The target is a bacterial protein annotated as part of a plasmid stabilization system, and the binder is an antibody Fv. Every structure and outcome here is a computational prediction, with no experimental test behind it.

Target sequence: MVIYRTDDFLHDVEKLPTEAKRLLKKQEAIFIKSWLDPRLHVKKLKGFEGVYSIRITRRYRVLFYFRAKDAVFFAVGHRKEIYKRK

Starting design: VH: QVQLVQSGAEVRKPGASVTVSCKTSGYTGTRQDIVWVRQAPGQGLEWMGVILLSAGGAYFAQKFKGRVTLTRDTSTSTVFMELSSLRSDDTAIYYCARDIVLFLSRGLIFLIDFWGQGTLVTVSS VL: DIVMTQSPLSLPVTPGEAASISCRSSQSLVGSNLGSLLDWYLQKPGQSPQLLIYLASNRFTGVPHRFSGSGSGTEFTLKISRVEAEDVGVYYCMQTLGEYTFGQGTKVEIK

Backbone model:
Amino acid sequence: MVIYRTDDFLHDVEKLPTEAKRLLKKQEAIFIKSWLDPRLHVKKLKGFEGVYSIRITRRYRVLFYFRAKDAVFFAVGHRKEIYKRK
Amino acid sequence: QVQLVQSGAEVRKPGASVTVSCKTSGYTGTRQDIVWVRQAPGQGLEWMGVILLSAGGAYFAQKFKGRVTLTRDTSTSTVFMELSSLRSDDTAIYYCARDIVLFLSRGLIFLIDFWGQGTLVTVSS
Amino acid sequence: DIVMTQSPLSLPVTPGEAASISCRSSQSLVGSNLGSLLDWYLQKPGQSPQLLIYLASNRFTGVPHRFSGSGSGTEFTLKISRVEAEDVGVYYCMQTLGEYTFGQGTKVEIK
Repeated sequence: MVIYRTDDFLHDVEKLPTEAKRLLKKQEAIFIKSWLDPRLHVKKLKGFEGVYSIRITRRYRVLFYFRAKDAVFFAVGHRKEIYKRK
Repeated sequence: QVQLVQSGAEVRKPGASVTVSCKTSGYTGTRQDIVWVRQAPGQGLEWMGVILLSAGGAYFAQKFKGRVTLTRDTSTSTVFMELSSLRSDDTAIYYCARDIVLFLSRGLIFLIDFWGQGTLVTVSS
Repeated sequence: DIVMTQSPLSLPVTPGEAASISCRSSQSLVGSNLGSLLDWYLQKPGQSPQLLIYLASNRFTGVPHRFSGSGSGTEFTLKISRVEAEDVGVYYCMQTLGEYTFGQGTKVEIK
């Protein structure tokens, strides 16, 4: 499984707190090995077909969709804000 | 406005390779992939593959695996399709097209919305 | 691969008449709660294809209301309520559920 990262995602990463950036790298490493690993807390977005979330911290989430067999990370941010950015 | 401008017509002999370029211009804020579709004379449309613009990953129709290579040059907003080991039945118009993620109120879909002008590749002895 | 089958392959029409084009898939195209993953394209003579309909029934921006799509699952129809001379060309259905595949095309001509 390859992770592709959009420009918007990369810009979001730069805005993250330092601890969240570090934990994102950890979660990406887990994701590459097994995207259904329980530590990722993968969820389908309710009411929005085709988009998934993974947990970075209690407060921060990554949003992604699949393209063929790989993942495209397109947003990361605070859980209170990130689901409004469609 | 979005434009996809392709390189000019090519003539090749069987066994050779050909490269078709596709330069995108216009709007750049949308997540975009580039698909390649060909059309043999008097025939229908045939999807060949897709290149992901975020990281340059590529996926190919099973029929074309091993013969087609998709690459990109981000500095010029250009993608390249190379088809090798050409046969006479590879004579076709080759199109690039924009494949976008369309975010609807209830989910997302992928959509081919704009096409290049096409590039005729003729393979003859 | 998901096979897309169109009928008729040739459709001569008189200007002002309705036209109807069928598309059948080898398996259900219901891939989400958004509906069926089936798009329609028109390729006018000497031109690149252009998008008409997505998700079986949604007109793309700028597409005249005389074009309408219907159907679900494995059976789909594109209708042109009153054919105009500019509607001449080859119409293709395409599925996006799996590896993209097109129908054979339906050539609409003025007779």

The site spans a strand surface carrying target Tyr4, Val51, Tyr65, Arg67 and Phe74, together with the loop from Lys44 to Gly50. In the starting model, heavy Asp33 and Asp99 form salt bridges with target Arg67. Hydrophobic CDR-H3 residues cover target Phe48, Tyr65 and Phe74, CDR-H2 lies over Tyr4, and CDR-L1 rests against Glu49. Residues are numbered sequentially along each chain, without an antibody numbering scheme.

Round 1 tests heavy Arg31Trp/Val35Glu, and the modelled interface deteriorates sharply. In CDR-H1, Arg31 only grazes target Phe74 and Val35 has no stable target contact. The variant cannot be placed reliably on the target, so there are no new contacts to read. Position 35 usually faces the heavy–light junction, where a charge could be disruptive, but either substitution may be responsible.

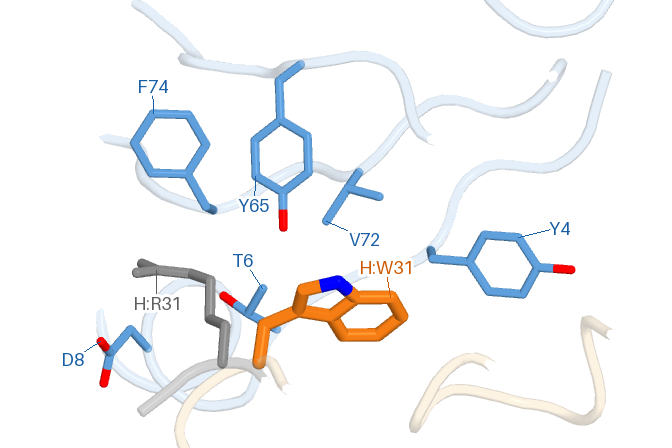
Heavy Arg31Trp near target Tyr4, Asp8 and Phe74, with the old side chain in gray, the new one in orange and target residues in blue. The close-ups each come from a single predicted structure, whose polar contacts are dashed; a bond that most other predictions lack is treated as absent in the text.

In round 2, heavy Thr30Ser is predicted to be tolerated, with no real gain. This CDR-H1 threonine makes no lasting contact, and serine merely brushes target Asp8, so the missing methyl group seems to matter little. The starting sequence remains the working design.

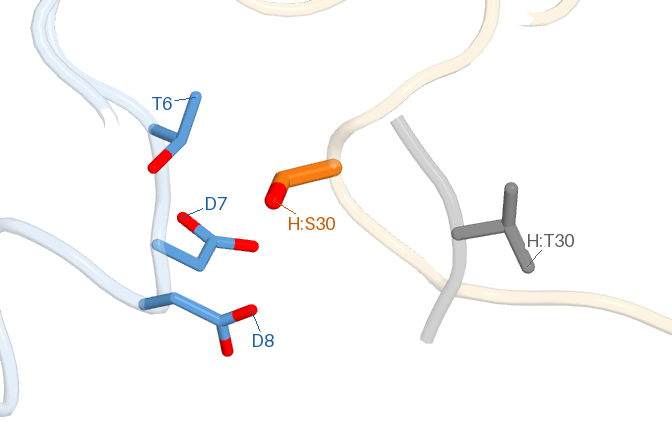
Heavy Thr30Ser beside target Thr6, Asp7 and Asp8, with the old binder overlaid on the new pose.

Heavy Leu52Gln/Gly107Lys, in round 3, is a far poorer predicted binder and yields no trustworthy pose. Leu52 in CDR-H2 sits against target Tyr4 and Arg67, while Gly107 in CDR-H3 skims Phe48 and Glu49. Glutamine makes a greasy contact polar and lysine adds bulk and charge, but this pair alone cannot apportion the damage.

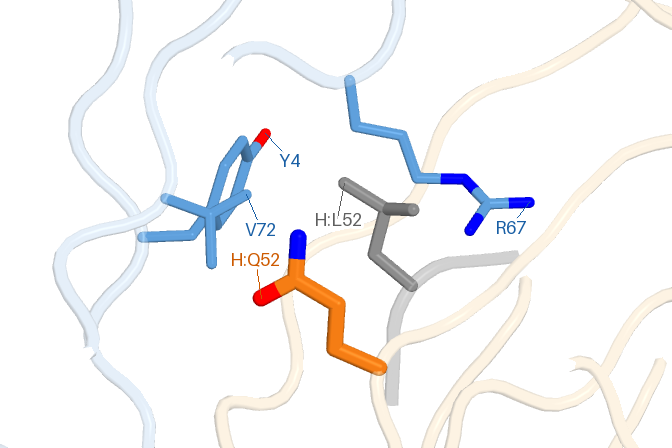
Heavy Leu52Gln with target Tyr4, Arg67 and Val72.

Round 4 makes heavy Gly107Tyr, which underperforms in silico. Unlike glycine, tyrosine lies against target Glu49, but light Leu34 loses its own contact there. Heavy Ser54 gains a hydrogen bond to the backbone of target Arg5, and heavy Phe103 reaches Val51. These additions do not compensate, perhaps because the ring crowds the meeting point of CDR-H3 and CDR-L1.

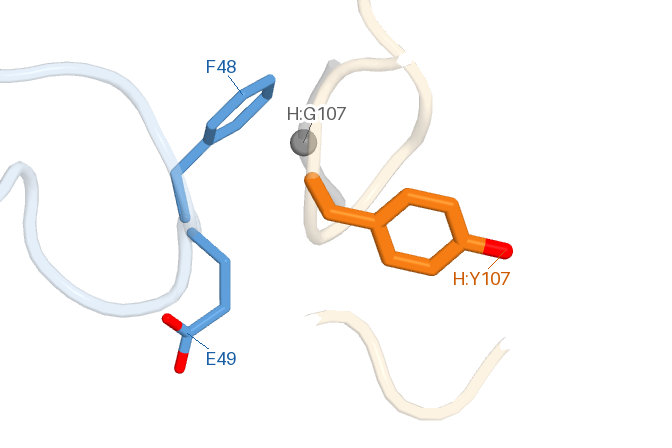
Heavy Gly107Tyr next to target Phe48 and Glu49.

With heavy Phe103Tyr in round 5, the modelled interface deteriorates. This CDR-H3 phenylalanine touches both target Phe48 and Phe74, whereas tyrosine keeps only Phe48. The added hydroxyl probably fits badly in a patch of nonpolar rings.

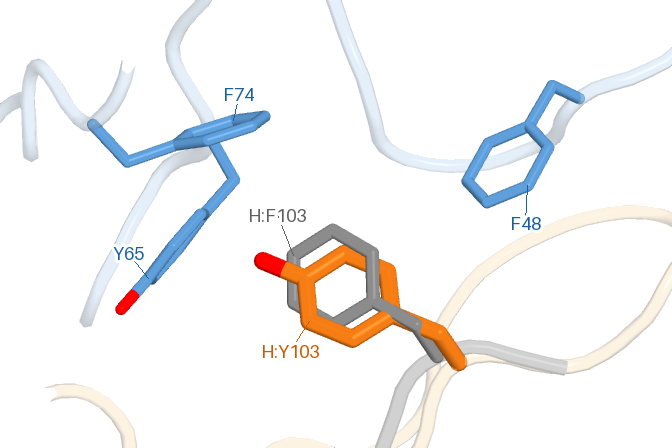
Heavy Phe103Tyr among target Phe48, Tyr65 and Phe74.

Round 6 takes heavy Gly107Lys alone, and it is predicted to be damaging, though less so than the pair in round 3. Lysine contacts target Glu49 without forming a salt bridge. Heavy Ser54, Tyr59 and Phe103 pick up contacts elsewhere, but Phe103 leaves target Phe48 and light Ser32 leaves Glu49. Since tyrosine also fares poorly, the loop may need glycine's small size or backbone freedom. The larger loss in round 3 suggests that Leu52Gln adds a cost of its own.

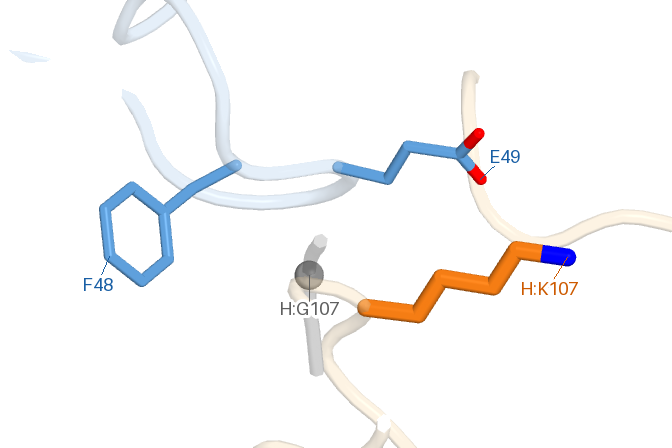
Heavy Gly107Lys beside target Phe48 and Glu49.

Heavy Gly57Arg, in round 7, leaves predicted binding about level. Where this CDR-H2 glycine hardly reaches target Tyr4, arginine lies along it and forms a salt bridge with Asp70. Light Leu34 meanwhile loses contact with target Glu49, which may offset the gain. The substitution is not kept.

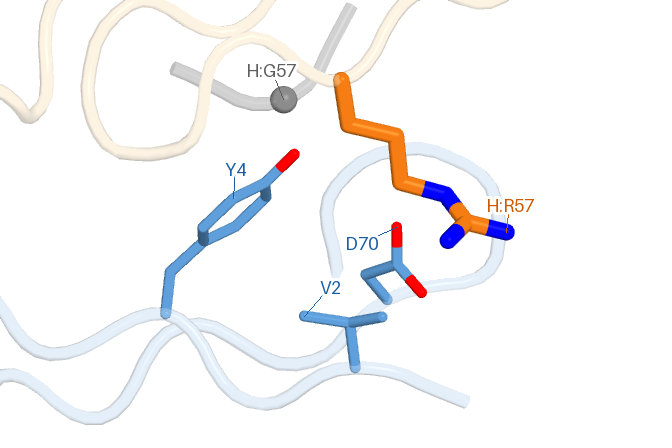
Heavy Gly57Arg with target Val2, Tyr4 and Asp70.

In round 8, heavy Arg31Gly/Ser54Glu performs about the same as the working design in silico. Glycine gives up the faint contact of Arg31 with target Phe74. In CDR-H2, Ser54 brushes target Arg5 and Thr6, and glutamate brushes only Thr6. Both positions appear peripheral, and neither change is carried forward.

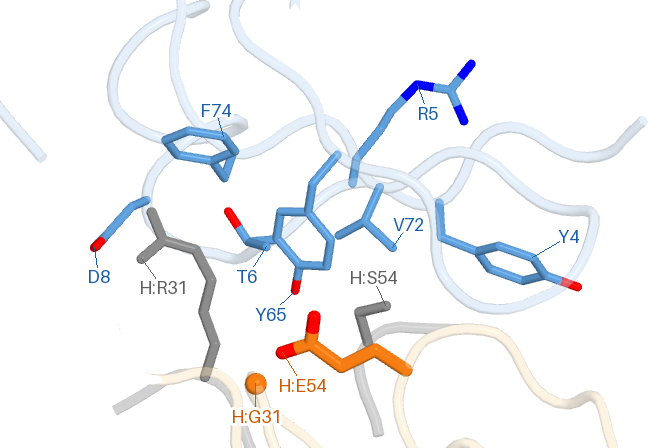
Heavy Arg31Gly/Ser54Glu near target Arg5, Thr6 and Phe74.

Round 9 combines heavy Ser54Asn/Phe110Tyr and gives a poorer predicted binder. Asparagine only just reaches target Asp7. In CDR-H3, Phe110 contacts target Tyr65 and Arg67; tyrosine keeps Arg67 and hydrogen bonds to the Phe66 backbone, but loses Tyr65. Heavy Phe103 gains target Tyr65 and light Asn33 gains a backbone hydrogen bond to Glu49, while heavy Leu108 comes off Val51 and light Leu34 off Glu49. Disturbed hydrophobic packing is a plausible cause, although neither substitution is isolated.

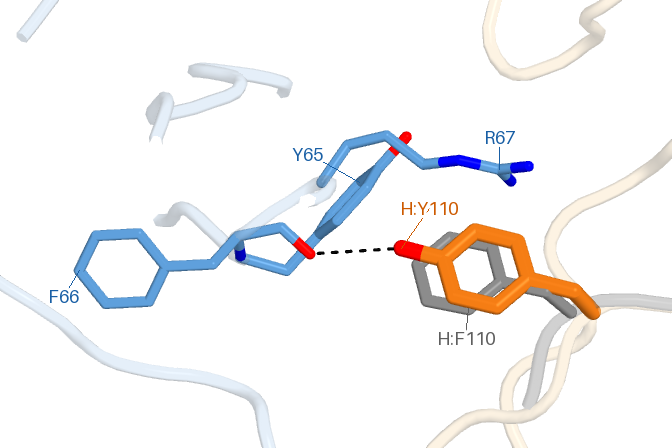
Heavy Phe110Tyr against target Tyr65, Phe66 and Arg67.

Heavy Val101Glu/light Asn33Thr, in round 10, underperforms the working design in silico. Glutamate retains the contact of CDR-H3 Val101 with target Tyr65 and adds a hydrogen bond to it. In CDR-L1, threonine replaces the simple contact of Asn33 with target Glu49 by backbone and side-chain hydrogen bonds, while light Ser32 loses touch. The new bonds may not repay the cost of placing a carboxylate in a hydrophobic patch, but the two effects cannot be separated.

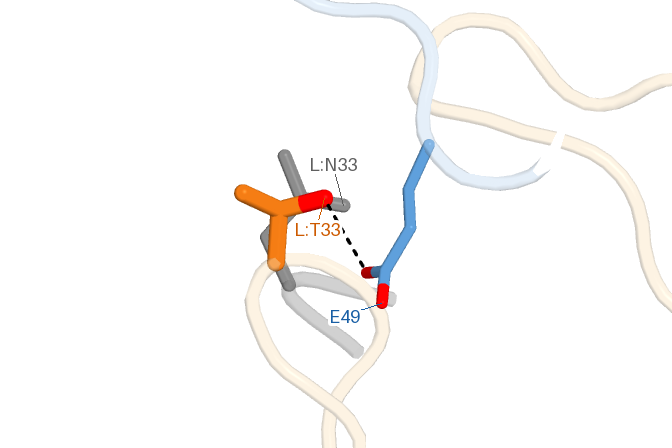
Light Asn33Thr beside target Glu49.

Round 11 introduces heavy Asp99Tyr/Val101Ala, which is predicted to be severely damaging. No dependable pose emerges. Tyrosine cannot reproduce the salt bridge from Asp99 to target Arg67, and alanine offers Tyr65 less surface than valine does. Either CDR-H3 change, or both, could explain the collapse.

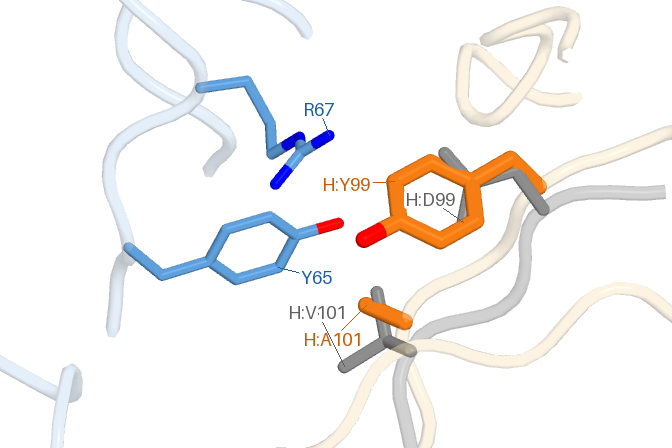
Heavy Asp99Tyr/Val101Ala with target Tyr65 and Arg67.

For heavy Phe110Leu in round 12, the result is a poorer predicted binder. Leucine holds target Arg67 but no longer reaches Tyr65, and new contacts from heavy Tyr59 to target Tyr4 and Arg67 do not make up the difference. Both replacements at position 110 lose Tyr65, suggesting that the plain phenyl ring is best shaped to span the two residues.

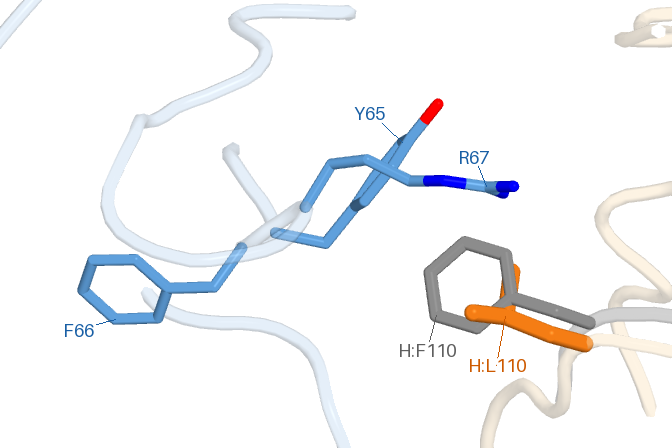
Heavy Phe110Leu by target Tyr65, Phe66 and Arg67.

Round 13 pairs heavy Tyr59Arg/light Leu34Lys, and the modelled interface deteriorates. Tyr59 in CDR-H2 rests on target Ala68 and hydrogen bonds to Asp70, while Leu34 in CDR-L1 contacts Glu49. Both replacements make only glancing contact, and neither forms a salt bridge with the nearby acid. Despite some gains around target Thr6, Asp7 and Val51, heavy Leu52 loses Arg67, heavy Phe103 loses Phe48 and light Ser32 loses Glu49. Opposite charges evidently need suitable geometry as well as proximity.

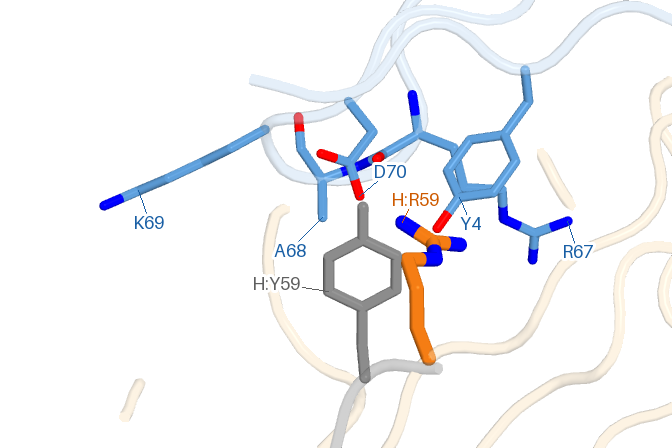
Heavy Tyr59Arg near target Tyr4, Ala68 and Asp70.

In round 14, light Leu37Arg outperforms the working design in silico. This CDR-L1 leucine has no steady target contact, whereas the longer arginine forms a salt bridge with target Glu49. Light Ser32 exchanges its packing against Glu49 for a backbone hydrogen bond, light Asn33 reaches Gly47, and heavy Phe103 adds Tyr65. The benefit likely comes from pairing the glutamate's charge from a previously unused position. This variant becomes the working design.

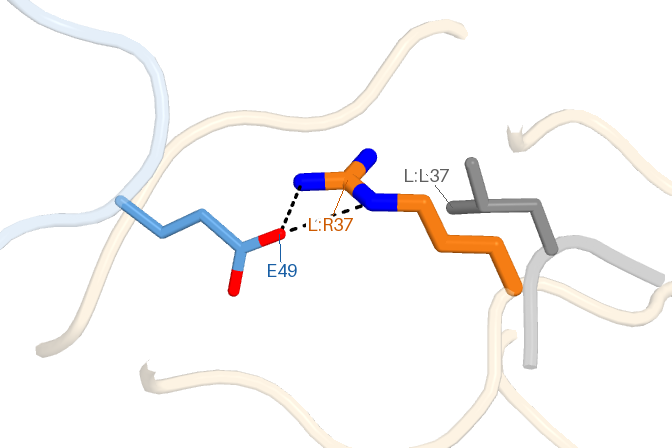
Light Leu37Arg with target Glu49.

Heavy Leu52Ile/Gly107Ala, in round 15, is predicted to be damaging relative to that design. Isoleucine contacts target Arg67 as leucine does, and alanine skims Phe48 and Glu49 as glycine does. Heavy Val50 and Ser54 gain contacts, but heavy Phe103 loses target Tyr65, light Asn33 loses Gly47, and light Leu34 loses a backbone hydrogen bond to Glu49. The substituted residues' own contacts do not explain the result. It fits a preference for glycine at 107, though isoleucine may contribute, and the pair is dropped.

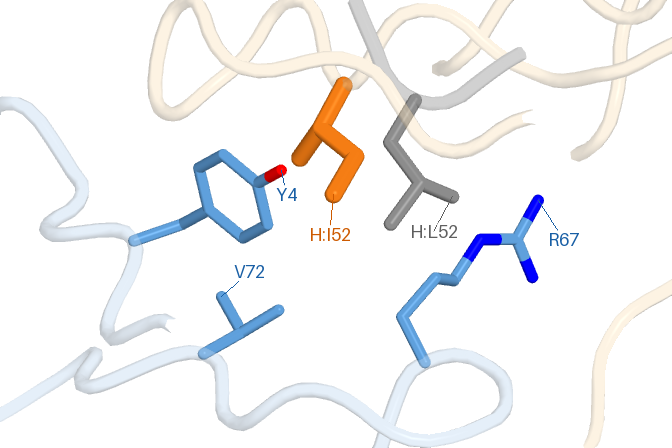
Heavy Leu52Ile with target Tyr4, Arg67 and Val72.

Round 16 adds light Val30Leu/Ser32Asp, and the modelled interface improves. Both lie in CDR-L1, and neither residue at position 30 makes a steady target contact. Asp32 keeps the backbone hydrogen bond to target Glu49 and adds a salt bridge with Lys44, while light Tyr100 in CDR-L3 gains a hydrogen bond to Arg67. The new charge pair is the likeliest explanation, though an indirect effect of Leu30 cannot be excluded. Both substitutions are retained.

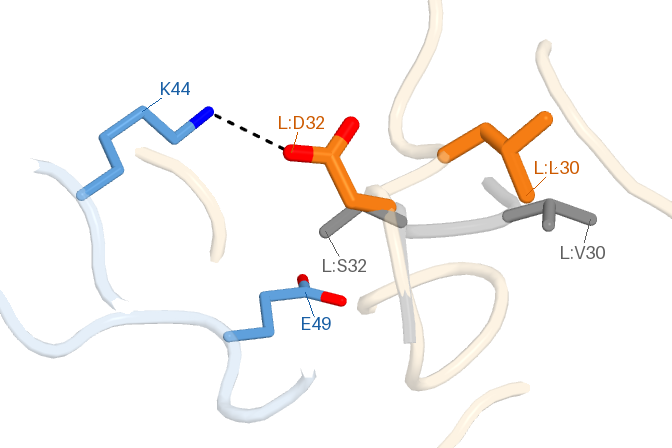
Light Val30Leu/Ser32Asp near target Lys44 and Glu49.

The best design overall carries light Val30Leu/Ser32Asp/Leu37Arg with an unchanged heavy chain. It is a far better predicted binder than the start, and its interface is modelled with confidence.

Final design: VH: QVQLVQSGAEVRKPGASVTVSCKTSGYTGTRQDIVWVRQAPGQGLEWMGVILLSAGGAYFAQKFKGRVTLTRDTSTSTVFMELSSLRSDDTAIYYCARDIVLFLSRGLIFLIDFWGQGTLVTVSS VL: DIVMTQSPLSLPVTPGEAASISCRSSQSLLGDNLGSRLDWYLQKPGQSPQLLIYLASNRFTGVPHRFSGSGSGTEFTLKISRVEAEDVGVYYCMQTLGEYTFGQGTKVEIK

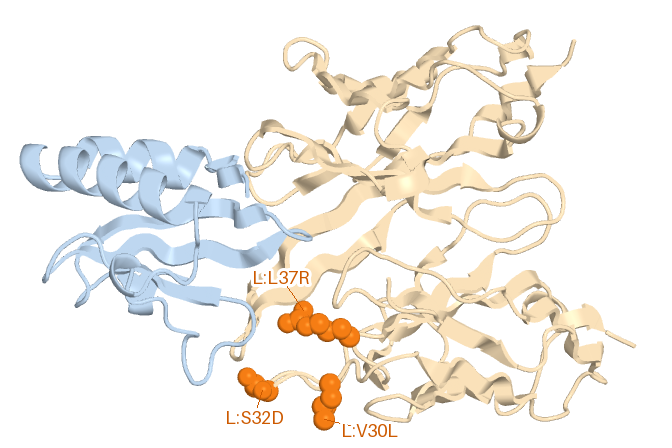
The final complex, with the target in pale blue, the binder in pale orange and the substituted side chains as orange spheres.

For this target, the predictions favor a hydrophobic core bordered by well-placed charges. Heavy Val101, Phe103, Leu108 and Phe110 supply nonpolar cover for target Phe48, Val51, Tyr65 and Phe74, with phenylalanine preferred at 103 and 110. Heavy Asp33 and Asp99 provide acidic partners for target Arg67, and heavy Leu52 and Tyr59 line the surface around Tyr4, Arg67 and Ala68. On the target loop, Glu49 takes backbone hydrogen bonds from CDR-H3 and CDR-L1 and suits an arginine at light 37, while Lys44 appears to suit an aspartate at light 32.

The models argue against adding a side chain at heavy Gly107, putting polar groups into the hydrophobic core, or giving up an established contact for a charge that is merely near its opposite. Heavy positions 30, 31, 54 and 57 accept some changes but show no predicted gain. The computed improvements come from CDR-L1, where new charge pairs form with the target loop and the heavy-chain core stays intact.